# Mutating a nanobody against a dATP/dGTP diphosphohydrolase domain

An arginine stands out from one helix of this target, its positive charge set in a mixed surface of polar and hydrophobic side chains. The target is a dATP/dGTP diphosphohydrolase N-terminal domain-containing protein from a marine sediment metagenome, and the binder is a nanobody. Every structure and every statement about binding here comes from computational prediction, not experiment.

Target sequence: MSREQILNGISVERNRQDGLWGNDFDDKNTPNDWVAYVNNYLAQGAYDGRSEEYTVEKFRIALVKAATICVAAIEAIDRNGKCADRHYDKKENETILEEN

Starting nanobody: EVQLVESGGGLVQAGGSLRLSCVASGINKSLLDIAWYRQPPGNERDWVATIEDDQTLYADSVKGRFTVSRDNAKNTLYLQMNSLEPEDTATYYCWDDLNLIWGQGTLVTVSS

Co-folded model of the target and the binder:
Amino acid sequence: MSREQILNGISVERNRQDGLWGNDFDDKNTPNDWVAYVNNYLAQGAYDGRSEEYTVEKFRIALVKAATICVAAIEAIDRNGKCADRHYDKKENETILEEN
Amino acid sequence: EVQLVESGGGLVQAGGSLRLSCVASGINKSLLDIAWYRQPPGNERDWVATIEDDQTLYADSVKGRFTVSRDNAKNTLYLQMNSLEPEDTATYYCWDDLNLIWGQGTLVTVSS
Repeated sequence: MSREQILNGISVERNRQDGLWGNDFDDKNTPNDWVAYVNNYLAQGAYDGRSEEYTVEKFRIALVKAATICVAAIEAIDRNGKCADRHYDKKENETILEEN
Repeated sequence: EVQLVESGGGLVQAGGSLRLSCVASGINKSLLDIAWYRQPPGNERDWVATIEDDQTLYADSVKGRFTVSRDNAKNTLYLQMNSLEPEDTATYYCWDDLNLIWGQGTLVTVSS
């Protein structure tokens, strides 16, 4: 596979992910959510040591899906200028803690 | 050599049904990584449905109307399309994510 063919496969997967979740879902993801989705796909492809050919194929699929989550995260950041706030990231909470 | 061949397209009236088939040749493996996409006239190719880890997944625009299924003994992926709308008019393709190949497509036209 050439680099161009690999990037095309990511583009096809990006379309699937966009159809599955879409921008409204993506715009609600915190940085922690994005990290969790990437890690989940990588874990599905983790090497088990039994067969290089069989394991390599699963690992390759996991890498394409994880890379595509990264693309979706960058697109969401570019749309919004940031990721969604975590429920604990409040200036009011930070200000209260500092005064104590 | 791995090939994907779609069939079952045609002209149907709104509200009608069609069943598409995607036959994989040159493969003795499961169809775990094969999905349906469609390309409306003058538009990009959009994801429709996938079978993944025995789960079925659908684009919002087709949920409740389309059903994807597979027959591993025949190396065939199916798409049952019910309650068809004119917006479903497109060329329907199979995509093999492992081999990075498309089928030739089958045209579905839904008339009002």

Numbering is sequential along each chain and follows no antibody scheme. The arginine is target R16. At the start, binder framework residues Y37, W47 and W102 lie along the target helix from V12 to L20, while the CDR loops reach target M1, E57, I61 and K65. Each step mutates the template, meaning the best design so far, and is compared with it.

## Step 1: L57E

What does glutamate do in place of this CDR2 leucine?

Result: Predicted binding is about the same. The new side chain still rests on target L20 and adds a salt bridge to target R16. The cost of taking a charge out of water may offset that gain. The template stays.

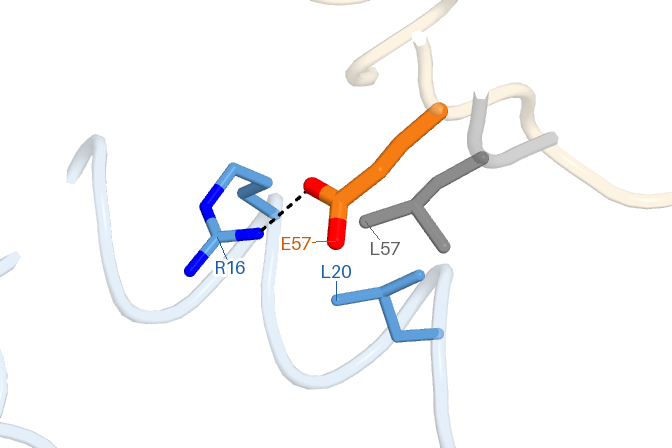
L57E beside target R16 and L20, with the old side chain gray, the new one orange and target residues blue. These views use one predicted model apiece and draw its polar contacts as dashes; a bond that most other predictions lack is treated as absent in the text.

## Step 2: L98Y

How does an aromatic ring fare at this CDR3 position?

Result: Computed binding hardly moves. Leucine touches target E57 and I61, whereas tyrosine touches E57 and R60. Binder L32 gains contact with target E57 as binder L57 leaves target L20, which looks like an even trade. Leucine stays.

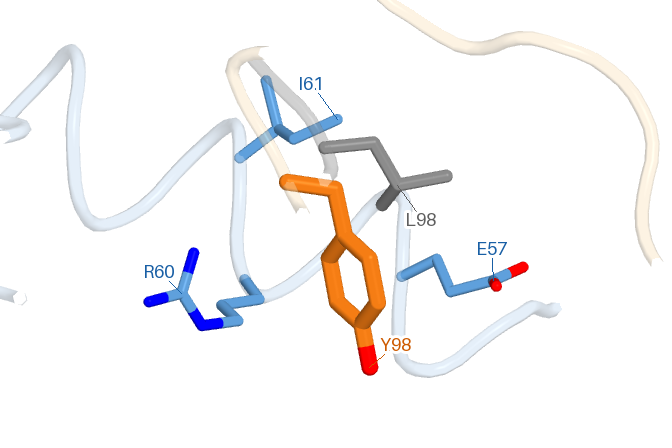
L98Y with target E57, R60 and I61.

## Step 3: L57F

What about phenylalanine at CDR2 position 57?

Result: The mutation is computed to be neutral. Phenylalanine lies against target L20 just as leucine does, so its extra bulk seems to add nothing. The template is unchanged.

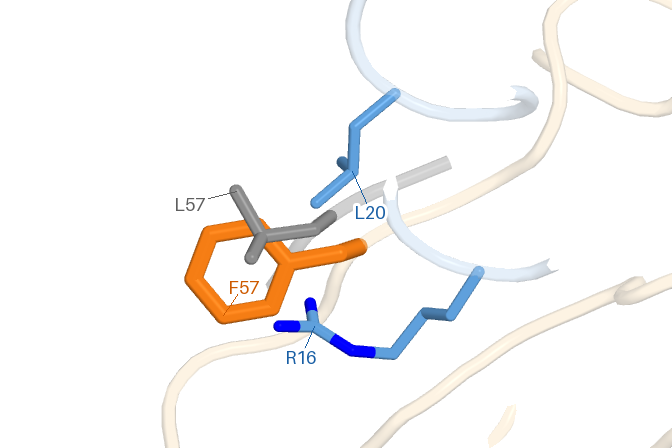
L57F with target R16 and L20.

## Step 4: N99M

What happens when this CDR3 asparagine becomes methionine?

Result: The variant is predicted to bind about as well. Both side chains only graze target M1, leaving little for the change in chemistry to act on. It is not kept.

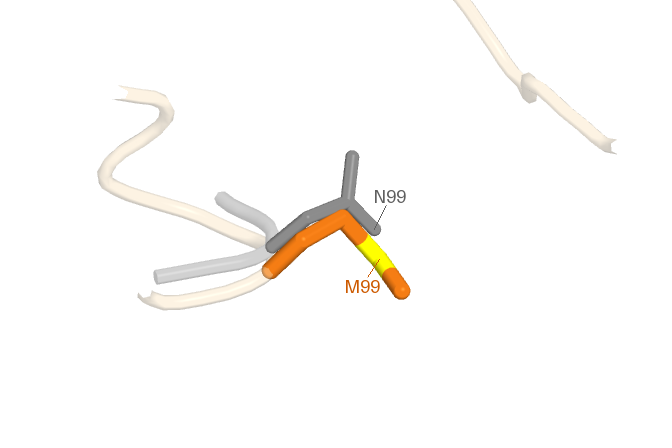
N99M, with no target residue near enough to be drawn.

## Step 5: D97N

What follows from turning this CDR3 acid into an amide?

Result: Computed binding goes up. Aspartate sits near the like charge of target E13, while neutral asparagine only brushes E13 and nearby residues. Binder D33 gains a salt bridge to target K65, and binder L98 gains a backbone hydrogen bond to target R60. Relieving the repulsion probably lets the loops settle. This becomes the template.

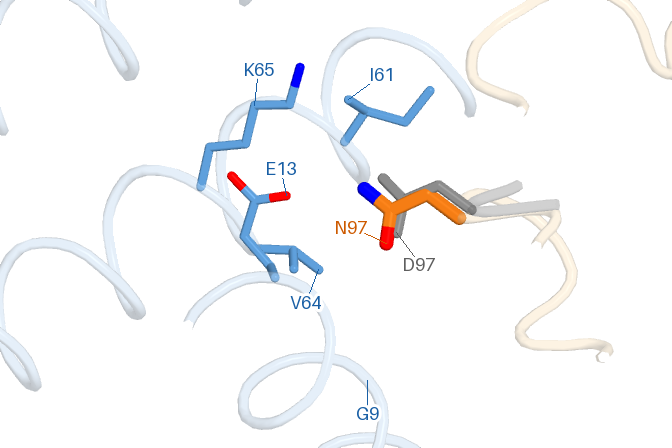
D97N among target G9, E13, I61, V64 and K65.

## Step 6: D33L

How does leucine compare with aspartate at this CDR1 position?

Result: The variant is predicted to bind worse. Leucine keeps the contact with target I61 but loses the salt bridge to target K65. A hydrophobic group may be a poor neighbor for that lysine. Aspartate stays.

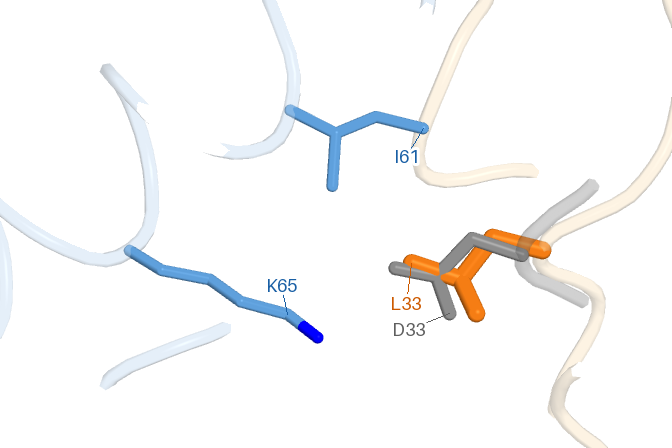
D33L beside target I61 and K65.

## Step 7: T50L

What does leucine do in place of this CDR2 threonine?

Result: Computed binding goes down sharply. Threonine only just reaches target R16, and with leucine the complex cannot be modelled reliably. A nonpolar group may be unwelcome beside the arginine. The template stays.

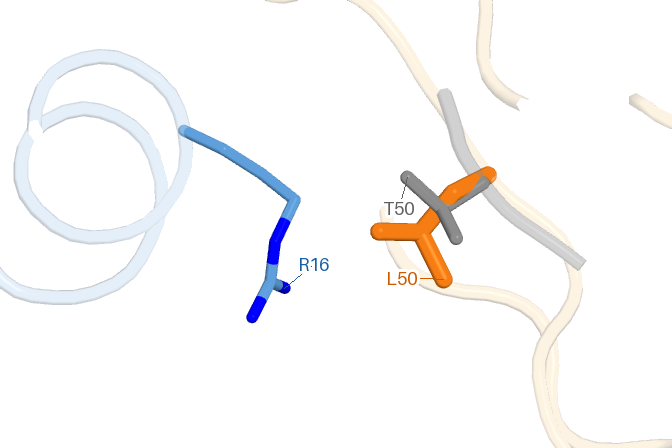
T50L beside target R16.

## Step 8: N97R+L100G

How do arginine and glycine fare together in CDR3?

Result: The pair is computed to be unfavorable. Binder R97 pairs with target E13 but also approaches the positive target residues R16 and K65. Glycine gives up most of leucine's packing on target M1 and G9. Both bonds gained in step 5 disappear, as does binder Y37's contact with target N15. Either mutation could be responsible, and neither is kept.

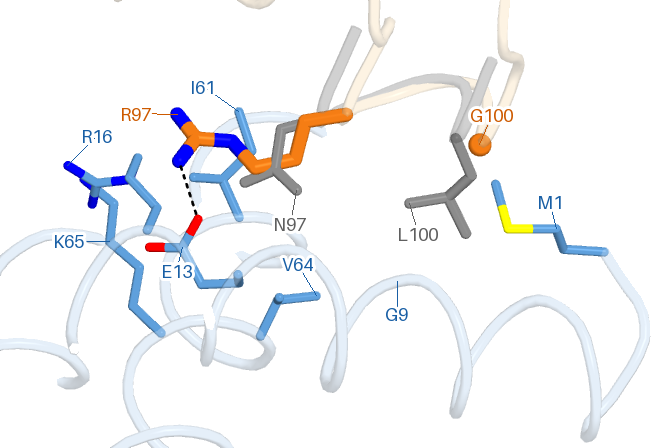
N97R+L100G with target M1, G9, E13, R16 and K65.

## Step 9: L98H

What about histidine at CDR3 position 98?

Result: Computed binding goes down. Histidine still touches target E57 but loses leucine's contact with target I61 and the backbone hydrogen bond to target R60. The small polar ring may seat the loop less well. Leucine stays.

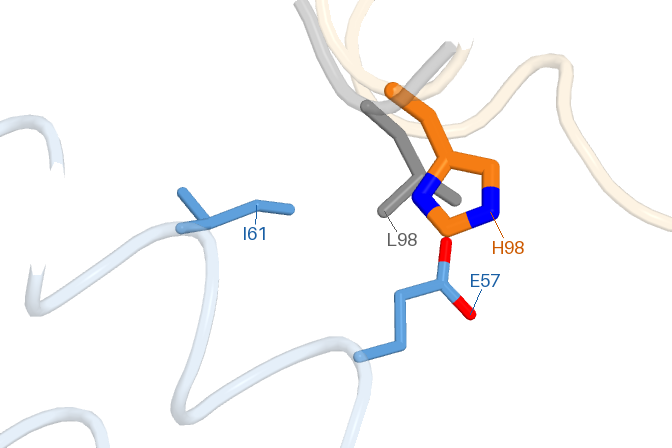
L98H with target E57 and I61.

## Step 10: D33L+N99I

What happens when leucine in CDR1 is combined with isoleucine in CDR3?

Result: The pair is predicted to bind far worse. Binder position 33 again loses its salt bridge to target K65, while isoleucine, like asparagine, only skims target M1. The drop exceeds that of D33L alone, suggesting an added cost from N99I that the contacts do not explain. The template stays.

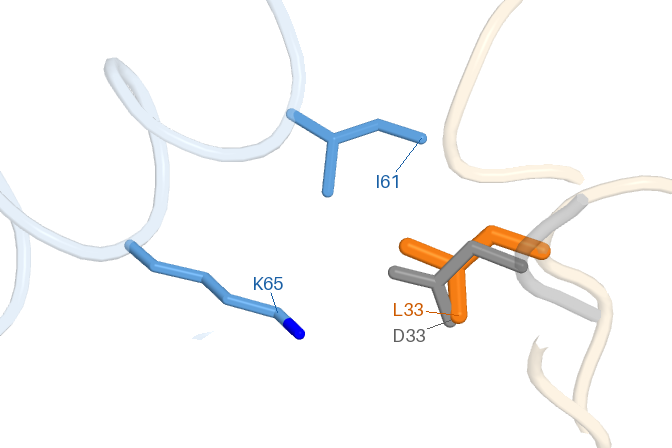
D33L beside target I61 and K65.

## Step 11: D33S

How does serine fare at CDR1 position 33?

Result: Computed binding is essentially level. Serine loses the salt bridge to target K65 and scarcely reaches target I61. Binder L98 also leaves I61, while binder L32 gains target E57. The bridge thus appears dispensable, so leucine's penalty probably reflects its bulk or hydrophobicity. The template is unchanged.

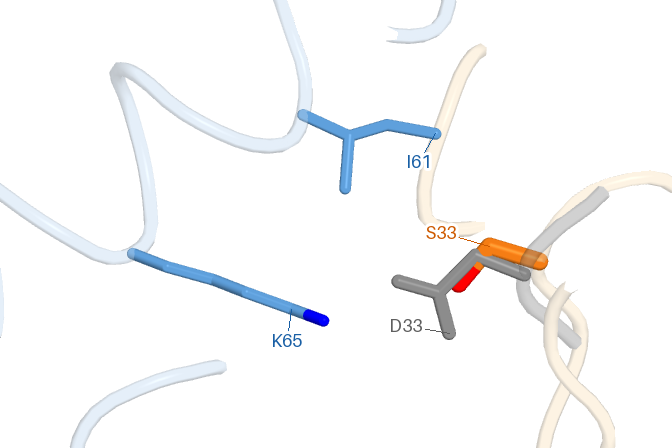
D33S beside target I61 and K65.

## Step 12: T50V

What does valine do at CDR2 position 50?

Result: The mutation is computed to be strongly unfavorable, and no dependable complex emerges. Valine is nearly threonine's shape, with a methyl replacing the hydroxyl. This points to lost polarity near target R16 more than to size. Threonine stays.

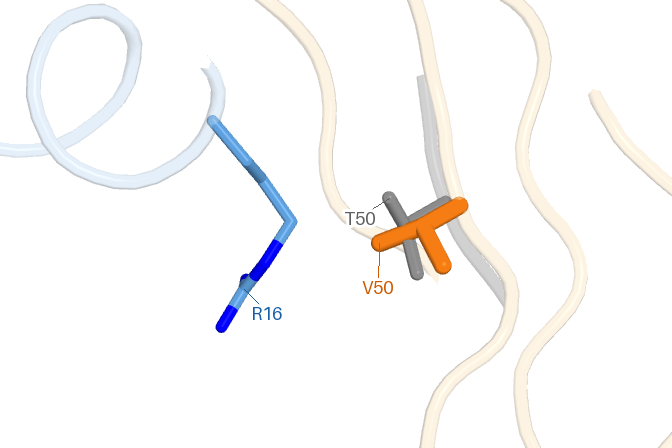
T50V beside target R16.

## Step 13: W95P

What happens when this CDR3 tryptophan becomes proline?

Result: Computed binding drops steeply. Tryptophan covers target G9 and V12, and with proline the binder's placement becomes uncertain. Proline both removes the broad ring and constrains the backbone, and either could matter. It is not kept.

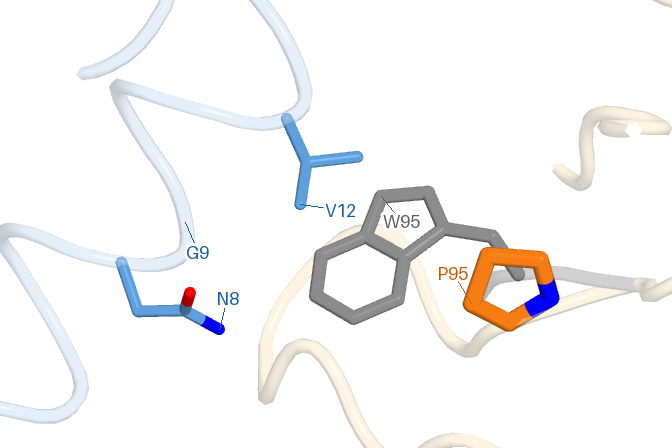
W95P laid onto the earlier design's pose, with target N8, G9 and V12.

## Step 14: W95E

And glutamate at the same position?

Result: This variant is also predicted to bind far worse, with no trustworthy placement. Glutamate lacks proline's backbone constraint, so the likely common cause is losing the large nonpolar face against target G9 and V12. Tryptophan stays.

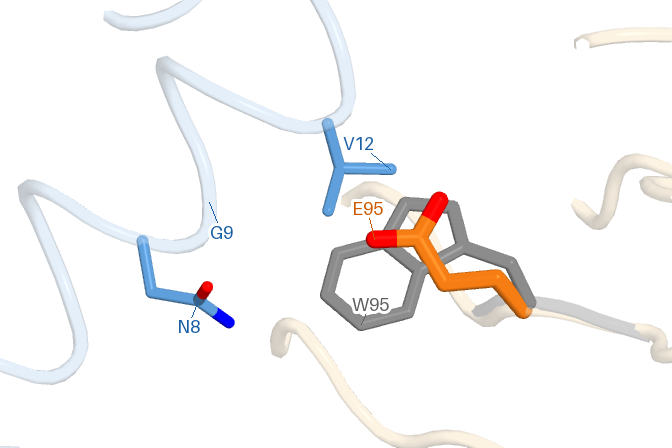
W95E laid onto the earlier design's pose, with target N8, G9 and V12.

## Step 15: N99R+L100V

How do arginine and valine fare side by side in CDR3?

Result: The pair is computed to be favorable. Binder R99 lightly touches target E57 as well as M1, and V100 keeps leucine's packing on M1 while losing G9. Binder K29 gains a salt bridge to target E53, and binder L98 now packs against target R60. The benefit may come from these shifts, though neither mutation can be credited alone. Both enter the template.

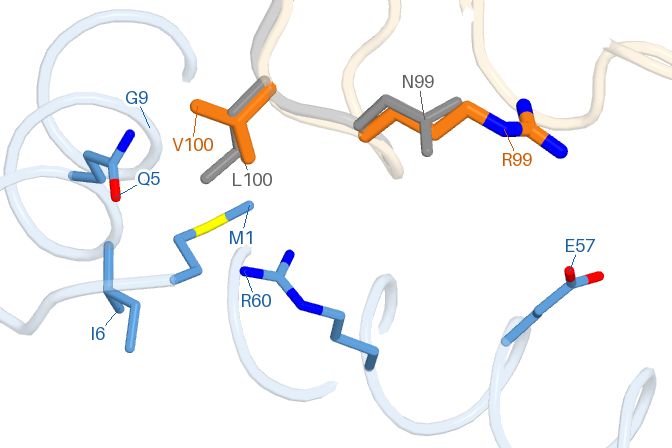
N99R+L100V with target M1, Q5, G9, E57 and R60.

## Step 16: T50D

What does aspartate do at CDR2 position 50?

Result: Computed binding goes up sharply. Threonine's faint contact with target R16 becomes a salt bridge. CDR1 also rearranges: binder S30 and the L31 backbone hydrogen-bond to target E57, L31 replaces L32 against target Y54, and K29 leaves target E53. Charge pairing plausibly drives the gain, consistent with the poor showing of leucine and valine here. This becomes the template.

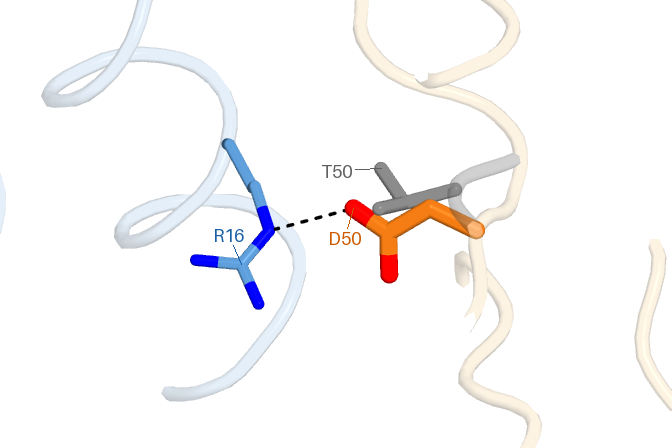
T50D beside target R16.

## The final design

The best design carries T50D+D97N+N99R+L100V. It is predicted to bind far better than the start, with a confidently modelled interface.

Final nanobody: EVQLVESGGGLVQAGGSLRLSCVASGINKSLLDIAWYRQPPGNERDWVADIEDDQTLYADSVKGRFTVSRDNAKNTLYLQMNSLEPEDTATYYCWDNLRVIWGQGTLVTVSS

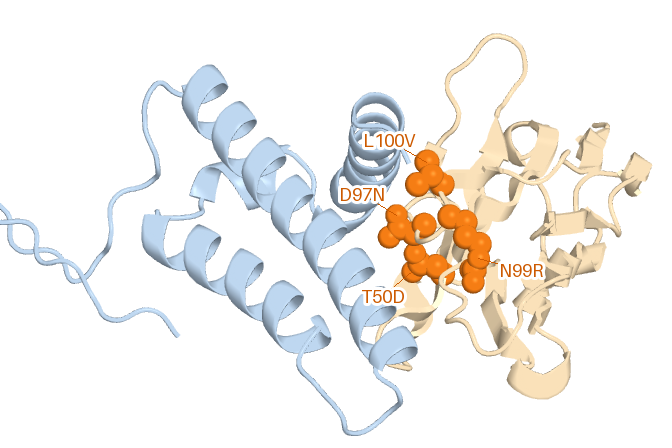
The final complex, with the target pale blue, the binder pale orange and side chains that differ from the start as orange spheres.

## What this target wants

The predictions favor acids around target R16: aspartate at binder position 50, alongside binder E52, which bridges to both R16 and K65. They favor tryptophan at 95 over target G9 and V12, and neutral asparagine at 97, which lies between opposite target charges. Leucine suits 98 against target E57, R60 and I61, and position 33 accepts aspartate or serine. Position 57 is tolerant, while arginine at 99 and valine at 100 are supported only as a pair. Binder Y37, D46, W47 and W102 hold the target helix from V12 to L20, though none is tested by mutation.

The predictions disfavor hydrophobic side chains at binder positions 50 and 33, an acid at 97, histidine at 98 and the loss of tryptophan at 95. A new salt bridge alone does not guarantee better predicted binding, because the surrounding charges and packing also count.